The target is 3-oxoacyl-[acyl-carrier-protein] reductase from Acetobacteraceae.

Target sequence: MNQKYVALVTGANRGIGYSIAKQLIAAGIDVIGTYYTNEAEAQAAKTALSTDTAKLRMLKLDISDYTTFATFTA

Starting antibody, with heavy (HC) and light (LC) chains each numbered sequentially: VH: EVQLQQSGAELVRPGALVKLSCKASGFSVRTNATHWVKQRPEQGLEWIGWILPSNDLLIYDPRFRGKASITADTSSNTAYLQLSSLTSEDAAVYYCATPASPGGIKLDYWGQGTTLTVSA VL: DIQMTQSPSSLFASLGGKVTITCKASQDIYNDLAWFQHKPGKGPRLLIHYASSLEPGIPSRFSGSGSGRDYSFSISNLEPEDIATYYCLQIDGPYTFGGGTKLEIK

This is the structural model for those sequences.
Amino acid sequence: MNQKYVALVTGANRGIGYSIAKQLIAAGIDVIGTYYTNEAEAQAAKTALSTDTAKLRMLKLDISDYTTFATFTA
Amino acid sequence: EVQLQQSGAELVRPGALVKLSCKASGFSVRTNATHWVKQRPEQGLEWIGWILPSNDLLIYDPRFRGKASITADTSSNTAYLQLSSLTSEDAAVYYCATPASPGGIKLDYWGQGTTLTVSA
Amino acid sequence: DIQMTQSPSSLFASLGGKVTITCKASQDIYNDLAWFQHKPGKGPRLLIHYASSLEPGIPSRFSGSGSGRDYSFSISNLEPEDIATYYCLQIDGPYTFGGGTKLEIK
Repeated sequence: MNQKYVALVTGANRGIGYSIAKQLIAAGIDVIGTYYTNEAEAQAAKTALSTDTAKLRMLKLDISDYTTFATFTA
Repeated sequence: EVQLQQSGAELVRPGALVKLSCKASGFSVRTNATHWVKQRPEQGLEWIGWILPSNDLLIYDPRFRGKASITADTSSNTAYLQLSSLTSEDAAVYYCATPASPGGIKLDYWGQGTTLTVSA
Repeated sequence: DIQMTQSPSSLFASLGGKVTITCKASQDIYNDLAWFQHKPGKGPRLLIHYASSLEPGIPSRFSGSGSGRDYSFSISNLEPEDIATYYCLQIDGPYTFGGGTKLEIK
């Protein structure tokens, strides 16, 4: 059975997080990125980085909310 | 009151260049994205791209690279769509659209559209 | 590039009736789908975002549903003002509209 790995990258909407997400996607790894408030930057990241073989999804995350992490594992 | 007022109809020759405007009221083009959409009769709606100056974001659909150039002037609160090397395929109605809130991604408000005609 | 296949391209319906329009995405779009109404001479109007969330001021006779790749939009209790072309839009990737559905009412 093939395991599918998904990377979690905090702050993937800009800066270092964006750069990490970009390299993981280029390596064919699906990424769940987080952002705090900037929905447009998150949208721009999804649009710019996702490919046919690896996808960036973005989640607005308050890191004190454990239910958000459970949602993405489904 | 939120409004997007687009420039008037344009009649241009093939090979020419045209610059369409979208003046915003009730919000800032600096902090609210401006999207551009092309509509040809029978062809439906095609997304061209968007600009968000506050975040240095400018994104185009690849099919419009080299054809479209999106800019914004925050001092006049106006976004622009420039179309170059015009052909009959560029004849369409062009809309601008914007989210209701700063940093938003929905196309909540739309301009009235600008008709572009390209004639020999 | 995410392709959106919208069906049907046109339909006729009776006042007071119900219609359903579908959009199918070429890949999962995680409910990042909106529905628009477009009338001649006006800009499009956003009706529904996130597959099923009705925009403020939009009558409850408009509805949306679906998940994954398959999404539906329905209008019940059709009124003359509903004569328009309807479009889906996905925003999970680069924004892509469906081909549109022209609704006519007799």

All structures and outcomes here are computed predictions, and none has been tested experimentally.

Problem: What do HC L57I and HC G103Y do to the starting design?

Solution: The design is expected to be a stronger binder, and both edits are kept. The start has no reliable placement on the target. Now HC Ile57 packs against target Ala44, while HC Tyr103 rests on target Asn38 and forms a backbone-to-backbone hydrogen bond with Ala40. Both side chains offer surface for packing, but this comparison cannot divide the credit.

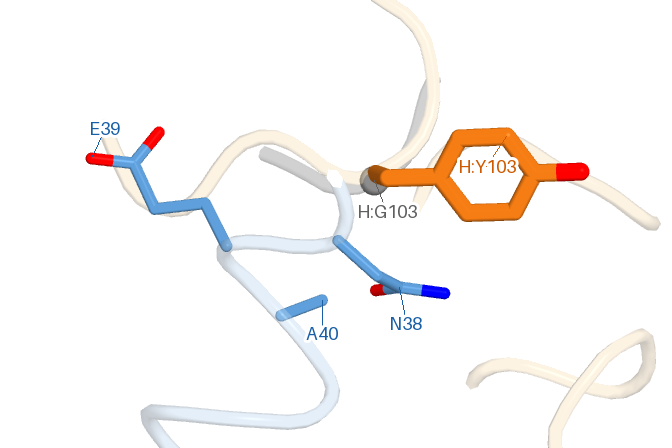
HC G103Y near target Asn38, Glu39 and Ala40, with the old side chain gray, the new one orange and target residues blue. Here and below, any dashes link polar atoms that lie close in one sampled model; only those that persist from model to model count as bonds in the text.

Problem: How does the best design so far respond to LC Y30R, I91V and D92E?

Solution: A much weaker binder is expected, so the edits are dropped. Beforehand, LC Tyr30 lies against target Arg57, LC Ile91 makes a backbone hydrogen bond to target Gln43, and LC Asp92 forms salt bridges with target Lys46 and Lys55. Afterwards no dependable pose emerges. Placing an arginine beside target Arg57 may cause repulsion, though any of the edits could be responsible.

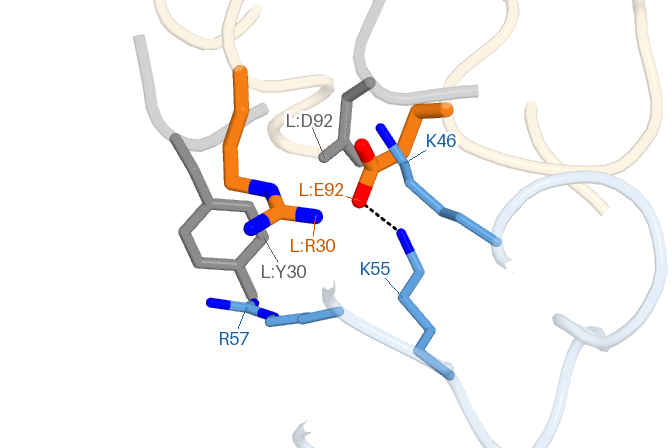
LC D92E and Y30R with target Lys46, Lys55 and Arg57.

Problem: What about LC Y30L alone?

Solution: This design is expected to be a weaker binder, and LC Tyr30 stays. Leucine still touches target Arg57, so the difference may lie in the kind of contact: an aromatic ring can stack against arginine's flat, charged end, which leucine cannot do.

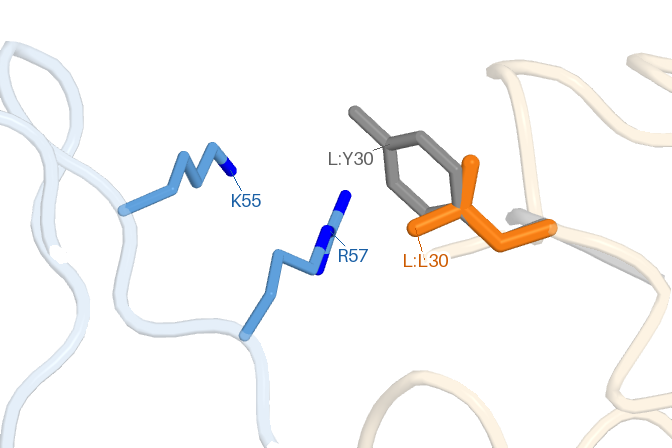
LC Y30L with target Lys55 and Arg57.

Problem: What happens with LC G93R, in the third light-chain loop?

Solution: The prediction is a stronger binder, which becomes the best design so far. Glycine only grazes target Gln43 and Thr47, whereas arginine packs along Thr47 and Lys55. LC Asp92 and Pro94 gain backbone hydrogen bonds to target Gln43, although Asp92 loses its salt bridge to target Lys55 and its backbone bond to Lys46. The added packing and bonds apparently outweigh those losses and the like charge near Lys55.

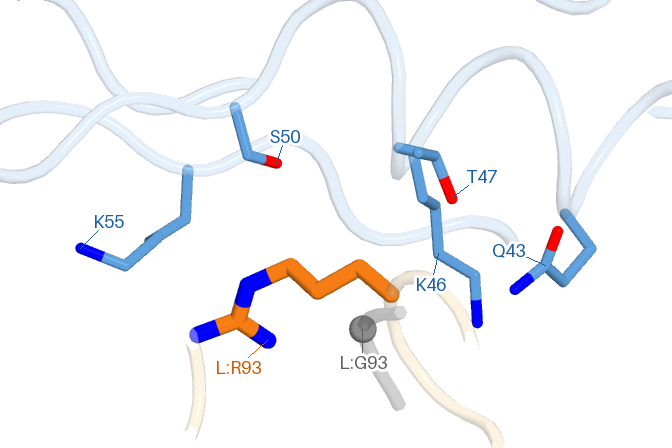
LC G93R with target Gln43, Lys46, Thr47, Ser50 and Lys55.

Problem: How does LC Y95W fare?

Solution: It is expected to make a far weaker binder and is set aside. Tryptophan presses against target Gln43, which tyrosine only brushes. However, LC Pro94 loses its hydrogen bond to that residue, LC Arg93 leaves target Thr47, and HC Ile57 leaves target Glu41. The larger ring may push its neighbors out of place.

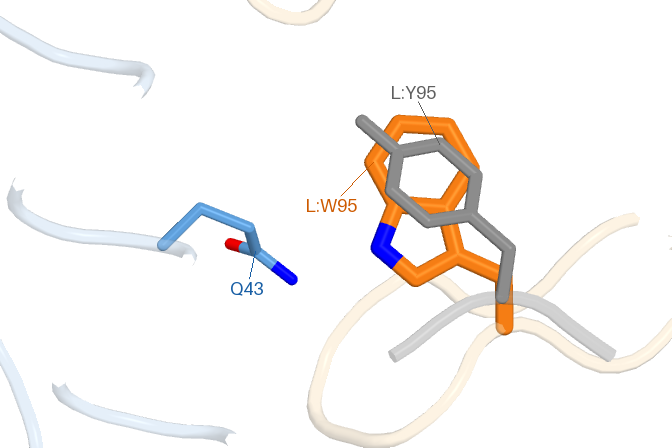
LC Y95W beside target Gln43.

Problem: What is the effect of HC Y103H, in the third heavy-chain loop?

Solution: Expected binding is about the same, and tyrosine is retained. Histidine keeps the packing on target Asn38 and the backbone bond with Ala40, adding hydrogen bonds to Asn38 and the Glu39 backbone. Either ring seems to serve here, and the extra bonds bring no clear gain.

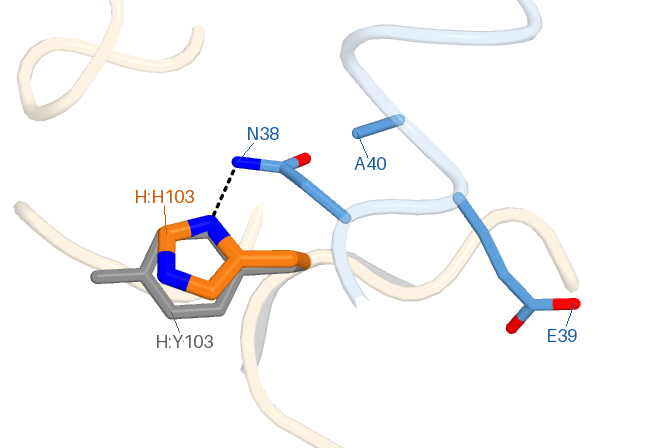
HC Y103H with target Asn38, Glu39 and Ala40.

Problem: What follows from combining HC I57L, HC Y103G and LC Y95R?

Solution: The result is expected to be a much weaker binder, and it is discarded. The model no longer settles on a pose. The HC edits restore the starting residues, replacing the isoleucine that meets target Glu41 and Ala44 and the ring that covers Asn38. That could explain the decline, but arginine near target Gln43 may contribute too.

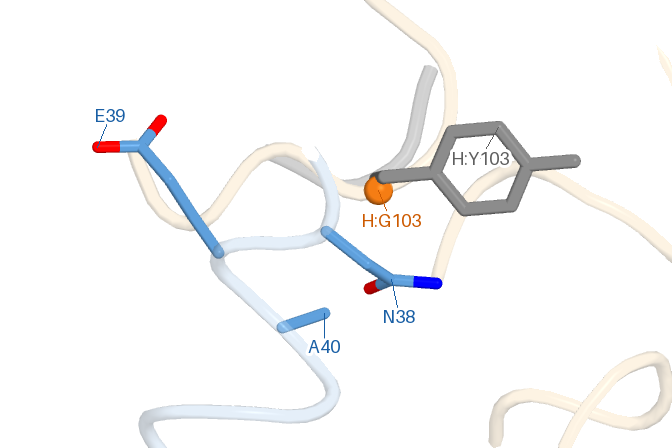
HC Y103G with target Asn38, Glu39 and Ala40.

Problem: What does HC N55T change in the second heavy-chain loop?

Solution: It gives what is expected to be a stronger binder and is carried forward. Asparagine hydrogen-bonds to target Asn38 and Glu41; threonine keeps the bond to Asn38 and packs against Glu41 instead. HC Ile57 shifts from target Glu41 to Ala40, and HC Trp50 leaves target Ala44. Threonine's hydroxyl and methyl groups plausibly suit a spot with room for both hydrogen bonding and packing.

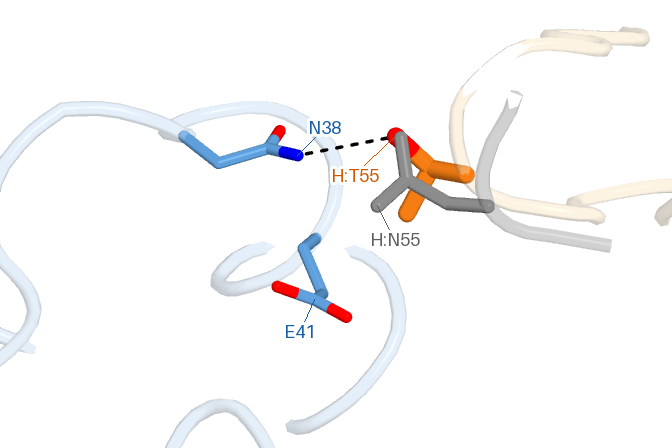
HC N55T with target Asn38 and Glu41.

Problem: How do HC T55D, HC Y103F and LC D92R act together?

Solution: The design is expected to be a far weaker binder, and none is kept. No trustworthy pose remains. Judging from the earlier one, HC Asp55 would put a negative charge beside target Glu41, and LC Arg92 would replace a salt bridge to target Lys46 with repulsion. Either is a plausible cause, and phenylalanine's effect near target Asn38 cannot be separated out.

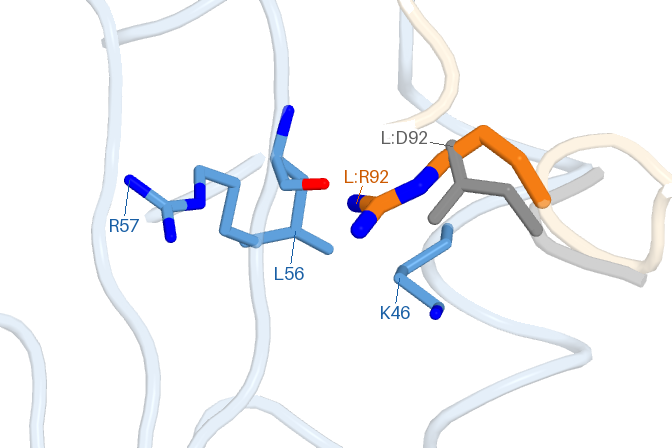
LC D92R, laid onto the earlier design's pose, with target Lys46, Leu56 and Arg57.

Problem: What comes of HC L52V, HC Y103G and LC Y30L?

Solution: A far weaker binder is expected, leaving the best design so far unchanged. HC Val52 loses leucine's faint contact with target Ala40, while LC Leu30 still meets target Arg57. HC Gly103 keeps the backbone bonds with target Glu39 and Ala40 but no longer covers Asn38, to which HC Thr55 also loses its hydrogen bond. New packing by HC Trp50 and Ile57 does not appear to compensate.

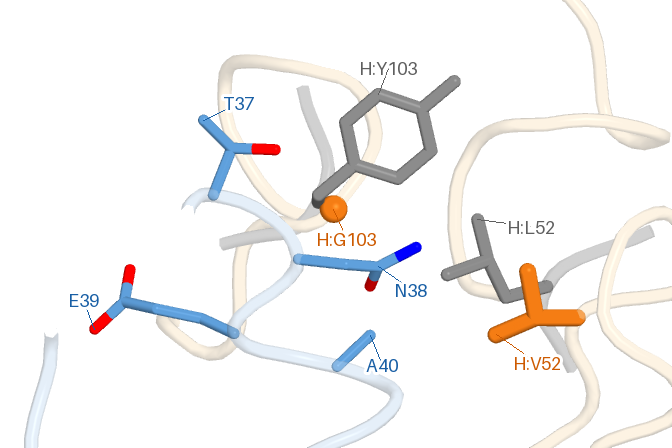
HC Y103G and L52V with target Thr37, Asn38, Glu39 and Ala40.

Problem: And if only HC Y103G and LC Y30L are made?

Solution: This too is expected to be a much weaker binder and is dropped. Target Asn38 again loses both the ring and the bond from HC Thr55, and the backbone bond between HC residue 103 and target Glu39 disappears. The decline therefore does not require HC L52V.

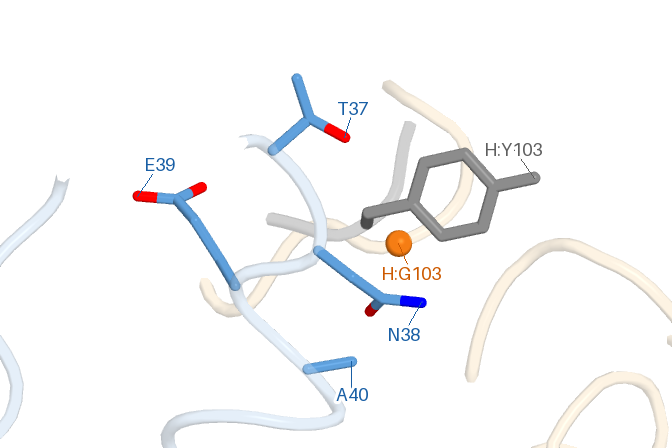
HC Y103G near target Thr37, Asn38, Glu39 and Ala40.

Problem: What does HC G104E do?

Solution: The edit is expected to yield a weaker binder, so glycine stays. Both residues make only marginal contact with target Glu39 and Ala40. Elsewhere, LC Asp92 and Pro94 lose their backbone bonds to target Gln43, and LC Arg93 leaves target Thr47. An acid near Glu39, or the loss of glycine's flexibility, may shift the fit.

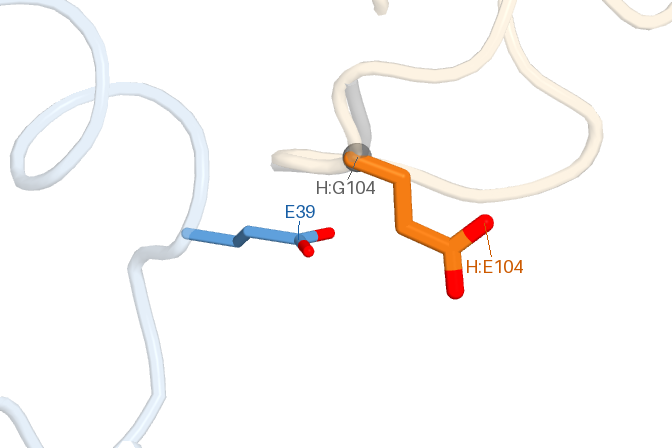
HC G104E beside target Glu39.

Problem: What does HC Y103G do by itself?

Solution: On its own it makes the design a far weaker binder in the prediction, and tyrosine remains. The backbone bonds with target Glu39 and Ala40 survive, but the packing on Asn38 goes. HC Thr55 loses its bond to target Asn38, and HC Ile105 comes away from target Ala40. Since histidine is tolerated, a ring here probably both covers Asn38 and steadies nearby contacts.

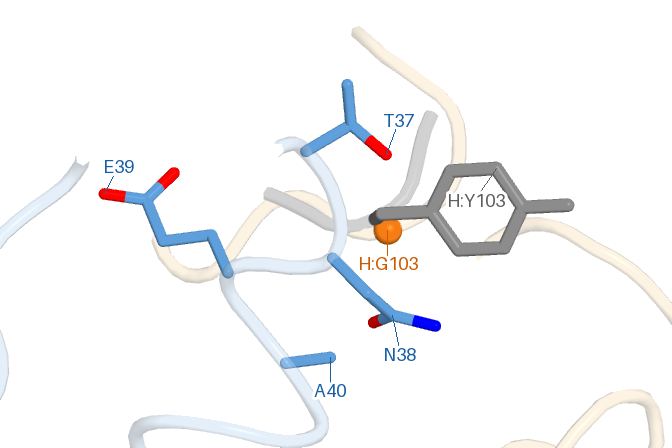
HC Y103G alongside target Thr37, Asn38, Glu39 and Ala40.

Problem: What is the outcome of HC I59Y, LC D32E and LC Y95F?

Solution: Together they are expected to make a stronger binder, and all are adopted. HC Tyr59 reaches target Thr47, whereas isoleucine sits on Ala44. LC Glu32 preserves the salt bridge with target Lys46. LC Phe95 packs against target Gln43, as does HC Trp50, although LC Asp92 loses its backbone bond there. Phenylalanine may fit where tryptophan is too bulky, but no single edit can be credited.

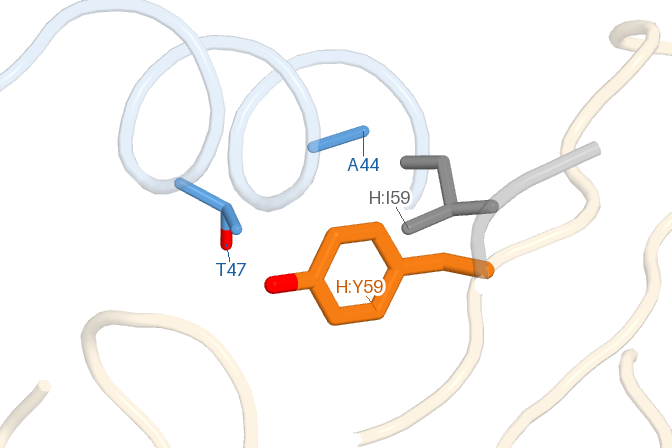
HC I59Y with target Ala44 and Thr47.

Problem: What happens with HC N32H, in the first heavy-chain loop?

Solution: Predicted binding is essentially unchanged, and the edit is not kept. Neither residue makes lasting contact with the target, which likely explains the indifference.

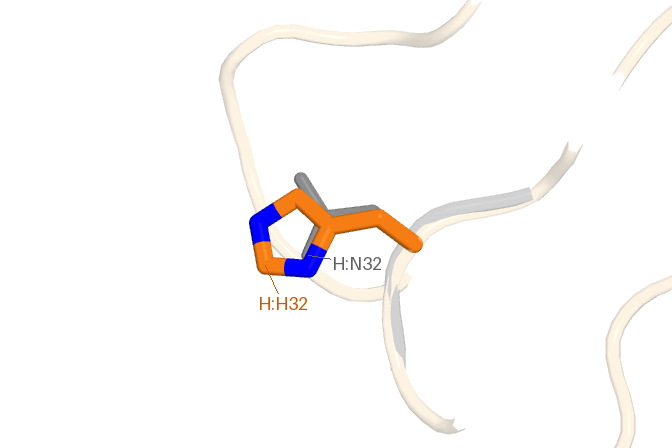
HC N32H, with no target residue close enough to be drawn.

The best design overall carries HC N55T, L57I, I59Y and G103Y with LC D32E, G93R and Y95F. It is expected to be a far stronger binder than the start, with moderate confidence in the modelled interface.

Final sequence: VH: EVQLQQSGAELVRPGALVKLSCKASGFSVRTNATHWVKQRPEQGLEWIGWILPSTDILYYDPRFRGKASITADTSSNTAYLQLSSLTSEDAAVYYCATPASPYGIKLDYWGQGTTLTVSA VL: DIQMTQSPSSLFASLGGKVTITCKASQDIYNELAWFQHKPGKGPRLLIHYASSLEPGIPSRFSGSGSGRDYSFSISNLEPEDIATYYCLQIDRPFTFGGGTKLEIK

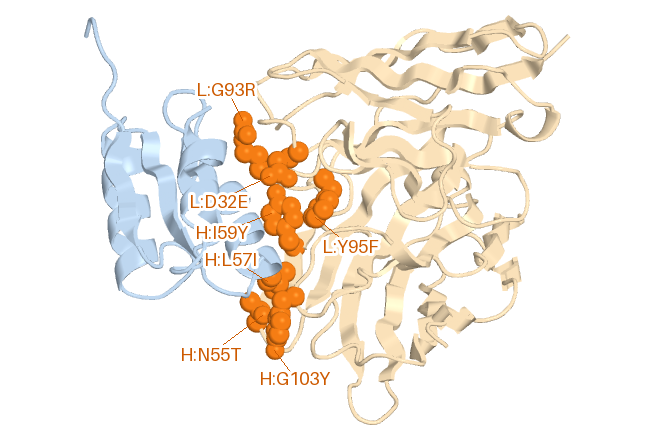
The whole final complex, with the target pale blue, the binder pale orange and side chains that differ from the start as orange spheres.

Against this target, the predictions favor covering the helix from Glu39 to Thr47 and the loop residue Asn38 before it. That calls for a ring at HC 103, tyrosine or histidine, and a small polar threonine at HC 55. HC Trp50, Ile57, Tyr59 and Ile105 and LC Phe95 supply packing along the helix, while the backbones of LC Ile91 and Pro94 bond to target Gln43.

On the target's basic side, the favored design has acids at LC 32 and 92 facing Lys46, an aromatic ring at LC 30 against Arg57, and a long arginine at LC 93 across Thr47 and Lys55.

The predictions disfavor glycine at HC 103, glutamate at HC 104, leucine at LC 30 and tryptophan at LC 95. Like charges facing target Glu41, Lys46 or Arg57 are also suspect, though the edits at HC 55, LC 92 and LC 30 that would create them appear only in combinations.